# Fitting a nanobody to a PemK/MazF family toxin

The surface this nanobody covers belongs to a bacterial PemK/MazF family toxin from a type II toxin-antitoxin system. It consists mostly of strands, with a few loop and helix residues, and mixes hydrophobic and charged side chains.

Target sequence: MSTLRAGDIVTIDFPGVKGIKRRPAIVVSSSTYHRHRPDVIVGIVTSQIQQATAPTDHLLKDWAEEGLHRPSAFRTFLATLPATVAIPIGHCSERDWQGIVGCLKKAIAGSGKADV

Starting nanobody: EVQLVESGGGLVQAGGSLRLSCAASGFTSEVIGAYWYRQAPGKQRVVVASIDWGGLIEYSNSVKGRFTISRDNAKNTVYLQMNSLKPEDTAVYYCARLSFSGGKSVLHWGQGTQVTVSS

The predicted pose of the binder on its target:
């Protein structure tokens, strides 16, 4: 069956005005998660990189080798989706994955104290 | 249970404006897209505007430049600002939200709100 892994770059099909649109995203859920659930957690990928300037955004340095058609950025807009709707098209380089992990830490793993 | 409630429709003169709202509740799965459709008398329901969870927006050619879709996630509400309205825009307008169920995309629909544009 599907063996999606953290760092996989996937597409997801959406209805659009002119038919089915394919949207890229990156799997951020771990193998531990996948062994216990039929879902994946993904974050969005956008080619609108001039708007991806937040500390929780990561400009992909290796987007072409990773299977994307245009310069792209990861944004920490997360969703939990059935694994069956995510179609793999590539995989993040190590340096891009480390950038994404940094974004996730900034977005989620706060200290639990106000303003660090 | 999923509920989508449209509001803001009505009768308006050509060249006028209306703002439609669609408030959502009861979703138990991820909602990854929002849409406005319209259905004119005797015609099929067609999409006129969409916005995905990352903010990517598309419009049909018939409304591009005149209609603007937006959302307020804190209120779980999607809007359609309709400017420069024409008699051809007369239709029942439906909001829809995309989620996934059983490995398939599923659109959830509102009841619709009537928009009538007089010449």
């Amino acid at each position: 069956m599907s063996t999606l892994r953290a760092g996989d770059i996937v597409t997801i099909d959406f209805p659009g005005v002119k038919g089915i649109k394919r949207r890229p995203a990156i799997v951020v859920s771990s193998s531990t998660y996948h062994r216990h659930r039929p879902d994946v957690i993904v974050g969005i990928v956008t080619s609108q990189i001039q708007q991806a300037t937040a500390p929780t955004d990561h400009l992909l340095k290796d987007w072409a080798e990773e299977g994307l058609h245009r310069p792209s950025a990861f944004r920490t807009f997360l969703a939990t989706l059935p694994a069956t709707v995510a179609i793999p098209i590539g995989h993040c380089s190590e340096r891009d994955w480390q950038g994404i992990v940094g974004c996730l830490k900034k977005a989620i793993a706060g200290s639990g104290k106000a303003d660090v | 249970e999923v509920q989508l409630v449209e509001s803001g429709g009505g009768l308006v003169q050509a060249g006028g404006s209306l703002r439609l709202s669609c408030a959502a509740s009861g979703f138990t799965s991820e909602v990854i897209g929002a849409y406005w459709y319209r259905q004119a008398p005797g015609k099929q329901r067609v999409v006129v505007a969409s916005i995905d969870w990352g903010g990517l927006i598309e419009y049909s050619n018939s409304v591009k430049g005149r209609f603007t879709i937006s959302r307020d996630n804190a209120k779980n509400t999607v809007y359609l600002q309709m400017n420069s309205l024409k008699p051809e825009d007369t239709a029942v307008y439906y909001c829809a939200r995309l989620s996934f169920s059983g490995g398939k995309s599923v659109l959830h629909w509102g009841q619709g709100t009537q928009v009538t544009v007089s010449s």

Every structure and outcome here is computed rather than measured, with each effect drawn from a model's assessment of the predicted interface. Numbering is sequential along each chain, not by an antibody scheme, and residues are the nanobody's unless assigned to the target. Each candidate is built from and compared with the working design, the best so far.

## Glu30Asp, Tyr35Arg, Gly103His

Q: What do Glu30Asp and Tyr35Arg in CDR1 do alongside Gly103His in CDR3?

A: Predicted binding is reduced. Tyr35 originally rests against target Pro15 and hydrogen-bonds to its backbone, while the other two positions only graze the target. Losing the ring is a plausible cause, but the candidate cannot be placed reliably.

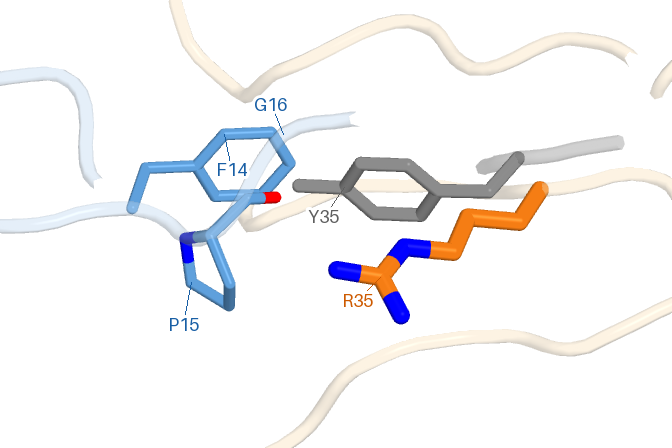
Tyr35Arg, with the old side chain gray, the new one orange, and target Phe14, Pro15 and Gly16 blue. These views use one predicted model apiece and draw its polar contacts as dashes; only those that persist from model to model count as bonds in the text.

## Ile32Trp, Trp53Tyr, Glu58Met

Q: How does Ile32Trp in CDR1 fare with Trp53Tyr and Glu58Met in CDR2?

A: Computed binding goes down, and the pose is uncertain. In the working design, Ile32 meets target Phe14, Trp53 covers target Phe14, Val42, Ile44, Phe77 and Ala79, and Glu58 pairs with target Lys21 and Arg23. Methionine cannot form those salt bridges, though any of the mutations may contribute.

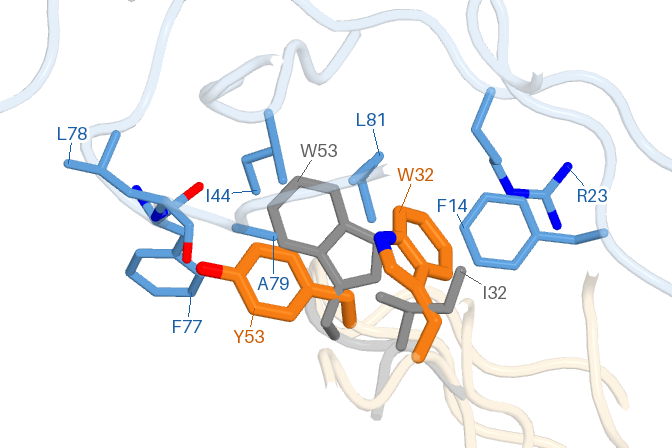
Trp53Tyr and Ile32Trp, overlaid on the earlier pose, near target Phe14, Ile44 and Phe77.

## Glu30Ser, Trp53Ala, Glu58Trp

Q: What follows from Glu30Ser, Trp53Ala and Glu58Trp?

A: This candidate is expected to be a weaker binder. Its contacts are unresolved, but alanine presumably leaves the hydrophobic patch under Trp53 uncovered, and tryptophan at 58 offers no charge to target Lys21 and Arg23.

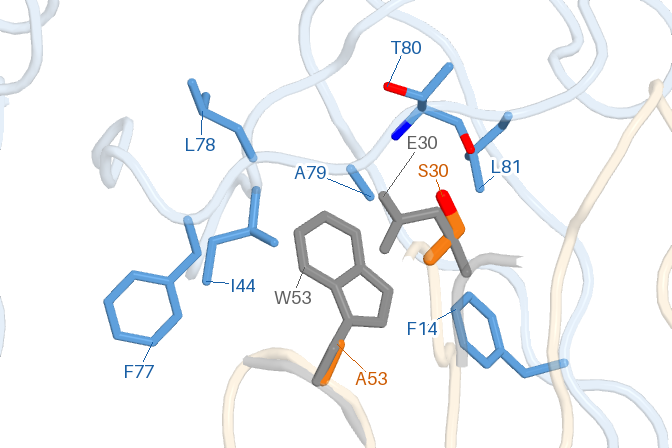
Trp53Ala and Glu30Ser, overlaid on the earlier pose, near target Phe14, Ile44 and Ala79.

## Gly103Asp

Q: What does Gly103Asp in CDR3 do alone?

A: It is predicted to strengthen binding and joins the working design. Glycine only brushes target Thr84 and Val85, whereas aspartate settles against that helical threonine. Leu107 also gains contact with target Pro15, so the benefit may include a shift in how CDR3 sits.

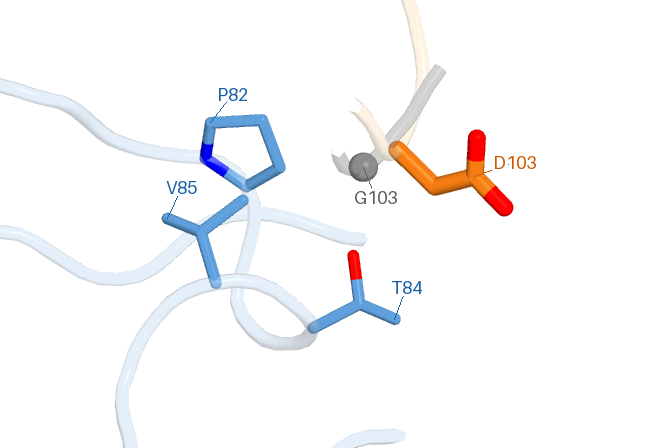
Gly103Asp beside target Pro82, Thr84 and Val85.

## Trp53Ser, Leu56Ile, Leu107Ile

Q: What happens with Trp53Ser and Leu56Ile in CDR2 plus Leu107Ile in CDR3?

A: Computed binding drops sharply, leaving no dependable pose. Leu56 and Leu107, which touch target Gln48 and Pro15 respectively, change conservatively. The likelier cause is serine, too small and polar to replace Trp53 against target Phe14, Ile44 and Ala79.

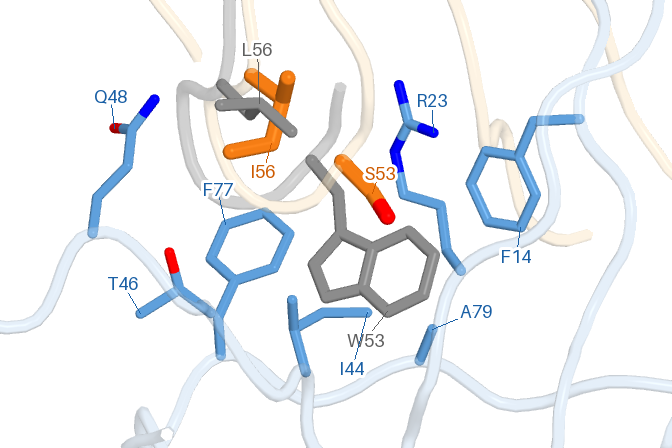
Trp53Ser and Leu56Ile near target Phe14, Ile44 and Gln48.

## Ile32Tyr, Leu56Asn, Phe100Leu

Q: How do Ile32Tyr, Leu56Asn and the CDR3 mutation Phe100Leu fare?

A: They are predicted to weaken binding. Phe100 spans target Ile12, Leu81, Pro82 and Val85, a nonpolar surface that leucine may cover less fully. With three mutations and no trustworthy pose, that explanation stays tentative.

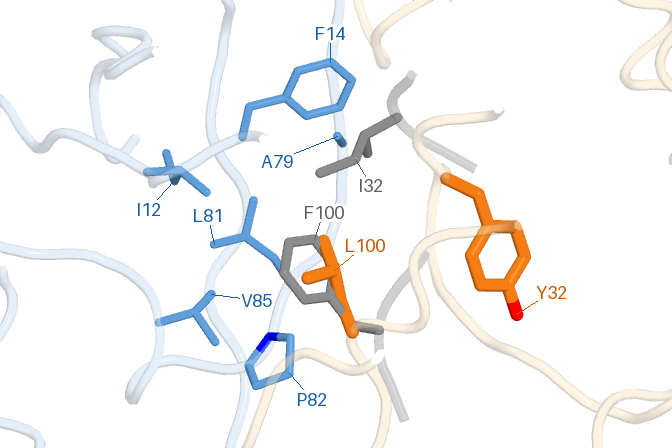
Phe100Leu and Ile32Tyr near target Ile12, Phe14, Leu81 and Val85.

## Ile32Met, Gly54Leu, Glu58Met

Q: What is the effect of Ile32Met with Gly54Leu and Glu58Met in CDR2?

A: Predicted binding is greatly reduced, and the placement is unclear. The charge behind Glu58's salt bridges disappears. Gly54 also lies just against target Ile44, Arg75 and Phe77, where leucine may lack room.

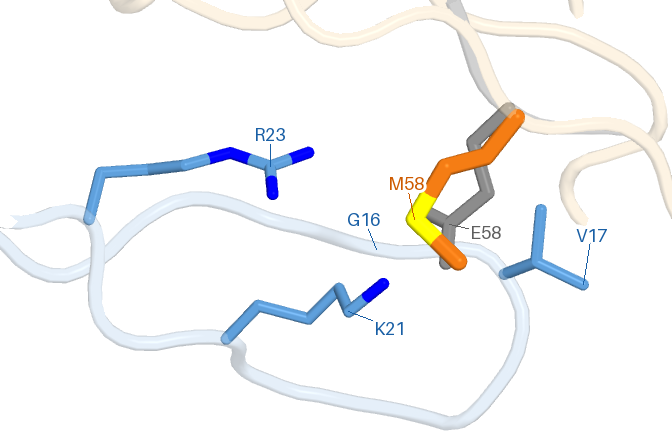
Glu58Met, overlaid on the earlier pose, near target Val17, Lys21 and Arg23.

## Glu30Gly, Trp53Phe, Asp103Pro

Q: Where do Glu30Gly, Trp53Phe and Asp103Pro lead?

A: A weaker binder is expected, with no settled pose. Glycine removes the side chain touching target Ala79, phenylalanine shrinks the ring at 53, and proline constrains CDR3 where Asp103 meets target Thr84. Their effects cannot be separated.

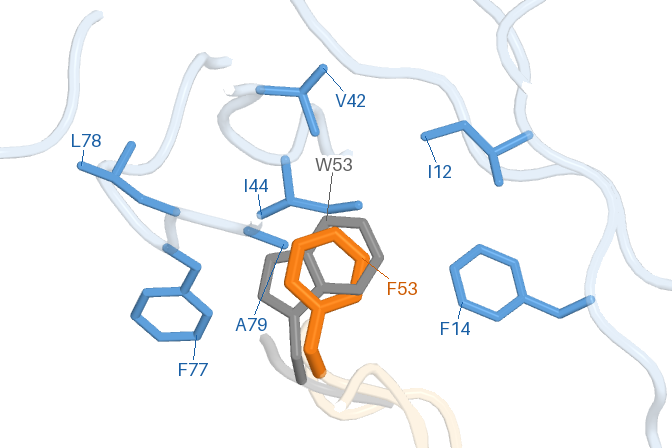
Trp53Phe among target Phe14, Val42, Ile44 and Ala79.

## Glu30Gly, Asp103Ser, Leu107Glu

Q: What about Glu30Gly with Asp103Ser and Leu107Glu?

A: Computed binding goes down. Positions 30 and 107 lose their hold on target Ala79 and Pro15 respectively, and Ser103 only skims target Thr84 and Val85. These losses of packing probably add up.

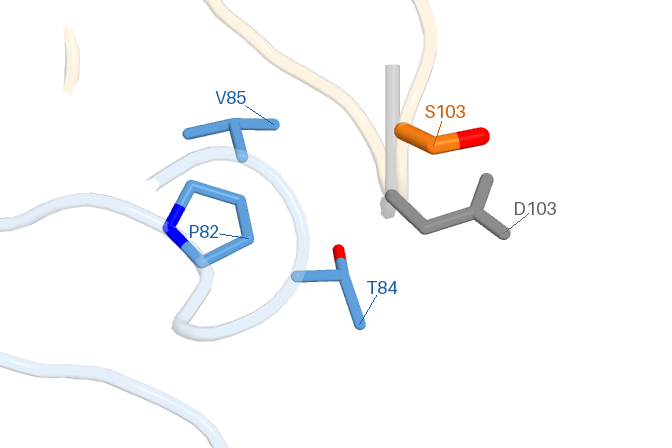
Asp103Ser beside target Pro82, Thr84 and Val85.

## Phe100Asp, Asp103Tyr, Lys104Trp

Q: What do Phe100Asp, Asp103Tyr and Lys104Trp, all in CDR3, do?

A: They are predicted to weaken binding greatly. No reliable pose emerges, but replacing Phe100 with a charge should suit its hydrophobic partners poorly. Added bulk at 103 and 104, near target Thr84 and Val85, may also interfere.

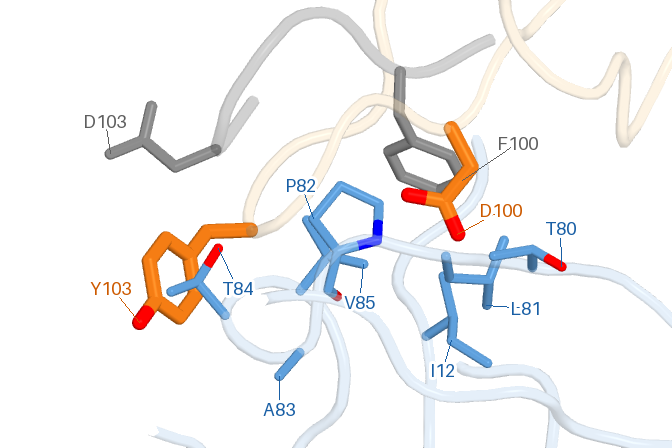
Phe100Asp and Asp103Tyr, overlaid on the earlier pose, near target Ile12, Leu81, Thr84 and Val85.

## Ile32Tyr, Leu56Trp, Leu98Tyr

Q: How do Ile32Tyr, Leu56Trp and Leu98Tyr, one in each CDR, fare?

A: Predicted binding is essentially unchanged, so the working design stays. Tyr32 and Tyr98 add hydrogen bonds to the backbones of target Thr80 and Asp13 respectively, and Trp56 retains contact with target Gln48. However, Glu58 loses its bridge to target Arg23 and Leu107 its packing against target Pro15, which may cancel the gains.

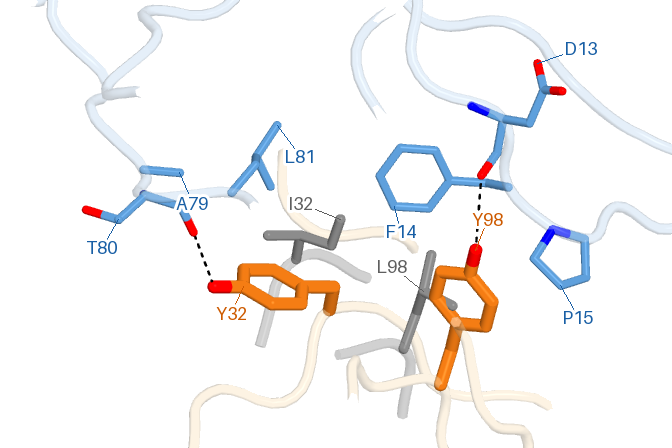
Leu98Tyr and Ile32Tyr near target Asp13, Phe14, Thr80 and Leu81.

## Tyr35Lys, Gly54Glu, Tyr59His

Q: What comes of Tyr35Lys with Gly54Glu and Tyr59His in CDR2?

A: The candidate is expected to be a much weaker binder, and its contacts are uncertain. Lysine removes the ring against target Pro15, while glutamate may force a charge beside target Ile44 and Phe77. Tyr59 has only a glancing contact with target Val17 to lose.

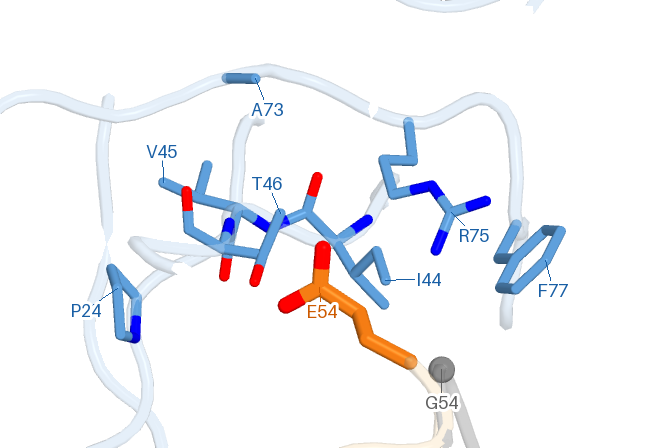
Gly54Glu, overlaid on the earlier pose, near target Ile44, Arg75 and Phe77.

## Ile32Thr

Q: What does Ile32Thr in CDR1 do alone?

A: Predicted binding is reduced. Isoleucine lies against target Phe14 and Leu81, whereas threonine scarcely reaches the former. A smaller, more polar side chain appears to fill this hydrophobic space less well.

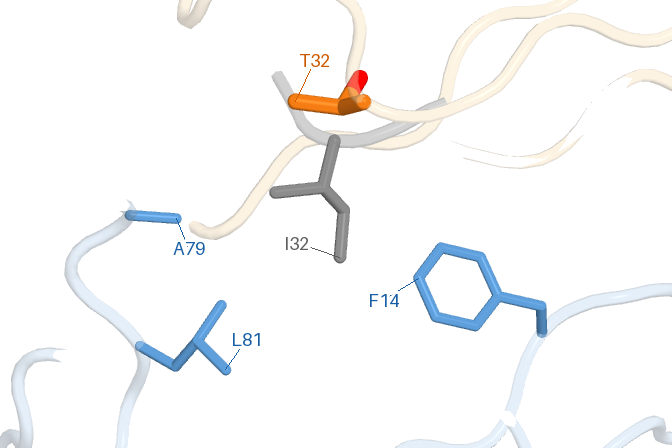
Ile32Thr beside target Phe14, Ala79 and Leu81.

## Gly55Val, Tyr59Leu, Leu98Tyr

Q: What happens when Gly55Val and Tyr59Leu in CDR2 accompany Leu98Tyr?

A: Computed binding goes up sharply, and all three enter the working design. Val55 reaches target Phe77, where glycine has no lasting contact. Tyr98 keeps target Phe14 and Pro15 and adds packing and a backbone hydrogen bond at target Asp13. Leu59 makes no stable contact.

Elsewhere, target Lys21 gains a hydrogen bond from Ser50 and a salt bridge from Asp52 but loses packing from Glu58, and Tyr35 loses its hydrogen bond. Since Leu98Tyr brings no net gain in its earlier combination, Val55 is a plausible contributor, though no candidate isolates it.

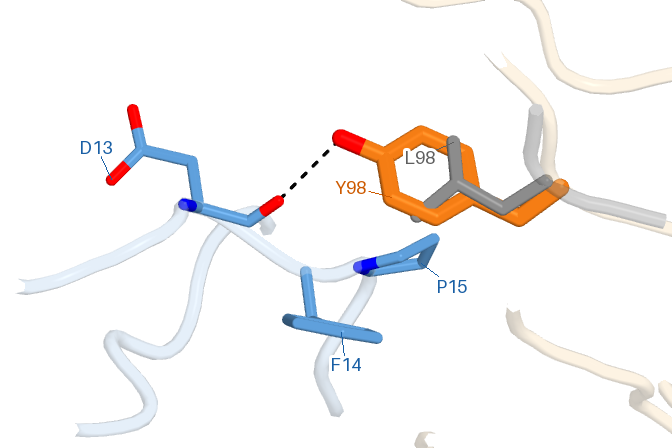
Leu98Tyr beside target Asp13, Phe14 and Pro15.

## Tyr98Ala

Q: What is the effect of Tyr98Ala in CDR3?

A: It is predicted to weaken binding. Alanine keeps target Pro15 but gives up target Asp13 and Phe14, and Ile32 slips off target Leu81. New contacts, including a hydrogen bond from Ser105 to the backbone of target Asp13, apparently cannot make up for the ring.

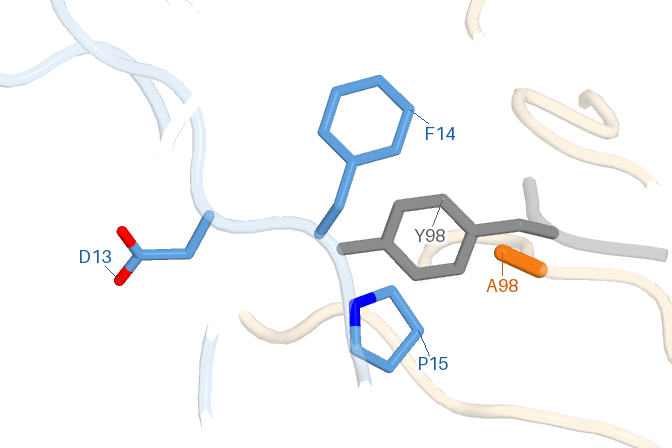
Tyr98Ala beside target Asp13, Phe14 and Pro15.

## Glu30Gly, Leu59Tyr, Tyr98Phe

Q: How do Glu30Gly, Tyr98Phe and the reversion Leu59Tyr fare?

A: Predicted binding is improved, and all three are carried forward. Phe98 holds target Phe14 and Pro15 without the hydrogen bond, Gly30 gives up target Ala79 and Thr80, and Tyr59 has no regular partner. Phe100 regains target Ile12, but the contacts do not fully explain the gain.

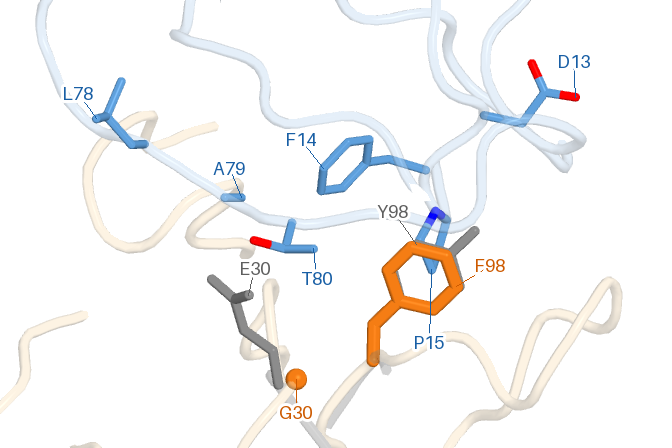
Tyr98Phe and Glu30Gly near target Phe14, Pro15, Ala79 and Thr80.

## Leu107Trp

Q: What does Leu107Trp in CDR3 do alone?

A: Computed binding falls steeply. Tryptophan lies against target Pro15, which leucine now only grazes, so the contacts do not account for the loss. More contact need not mean stronger predicted binding.

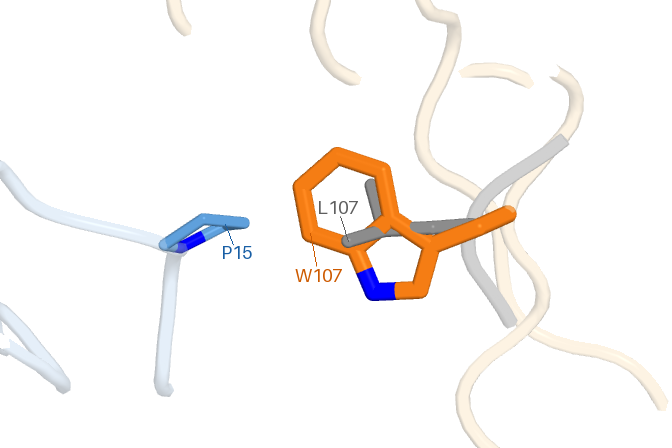
Leu107Trp beside target Pro15.

## Asp52Trp, Trp53Leu, Phe98Tyr

Q: What follows from Asp52Trp and Trp53Leu in CDR2 with Phe98Tyr?

A: A far weaker binder is expected, without a credible pose. Tryptophan cannot replace Asp52's salt bridges to target Lys21 and Arg23, and leucine offers less surface than Trp53. Tyrosine at 98 is tolerated in an earlier working design, so the CDR2 pair is the likelier cause.

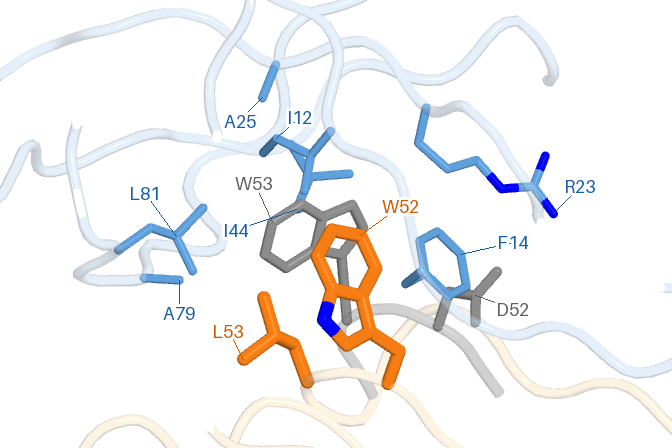
Trp53Leu and Asp52Trp near target Phe14, Arg23 and Ile44.

## What this target wants from a binder

The best design carries Glu30Gly, Gly55Val, Leu98Phe and Gly103Asp. Its interface is modelled with confidence, and it is expected to be a much stronger binder than the starting nanobody.

Final sequence: EVQLVESGGGLVQAGGSLRLSCAASGFTSGVIGAYWYRQAPGKQRVVVASIDWGVLIEYSNSVKGRFTISRDNAKNTVYLQMNSLKPEDTAVYYCARFSFSGDKSVLHWGQGTQVTVSS

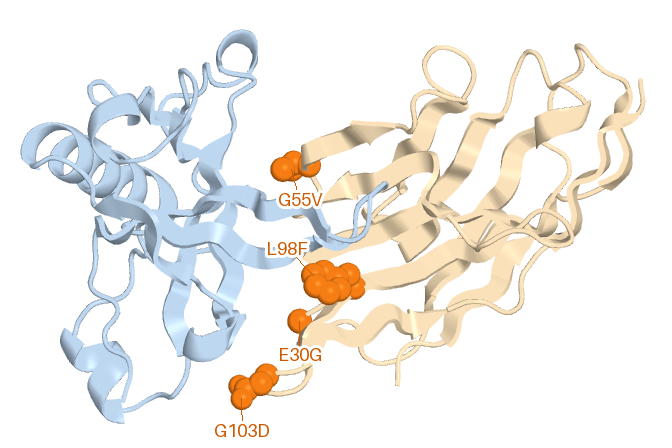
The final complex, with the target pale blue, the nanobody pale orange and side chains that differ from the start as orange spheres.

The predictions favor a hydrophobic core, with tryptophan at 53 over target Phe14, Val42 and Ile44, isoleucine at 32 against target Phe14 and Leu81, and phenylalanine at 100 on target Ile12, Leu81, Pro82 and Val85. Position 98 suits a large hydrophobic side chain, preferably aromatic, which joins Tyr35 on target Pro15. Beside this core, the favored design has acids at 52 and 58 facing target Lys21 and Arg23, valine at 55 on target Phe77, and aspartate at 103.

Single mutations argue against threonine at 32, alanine at 98 and tryptophan at 107. With less certainty, because the mutations come in groups, the predictions also disfavor shrinking Trp53 or Phe100, putting a positive charge at 35, enlarging Gly54, or removing the acid at 52 or 58.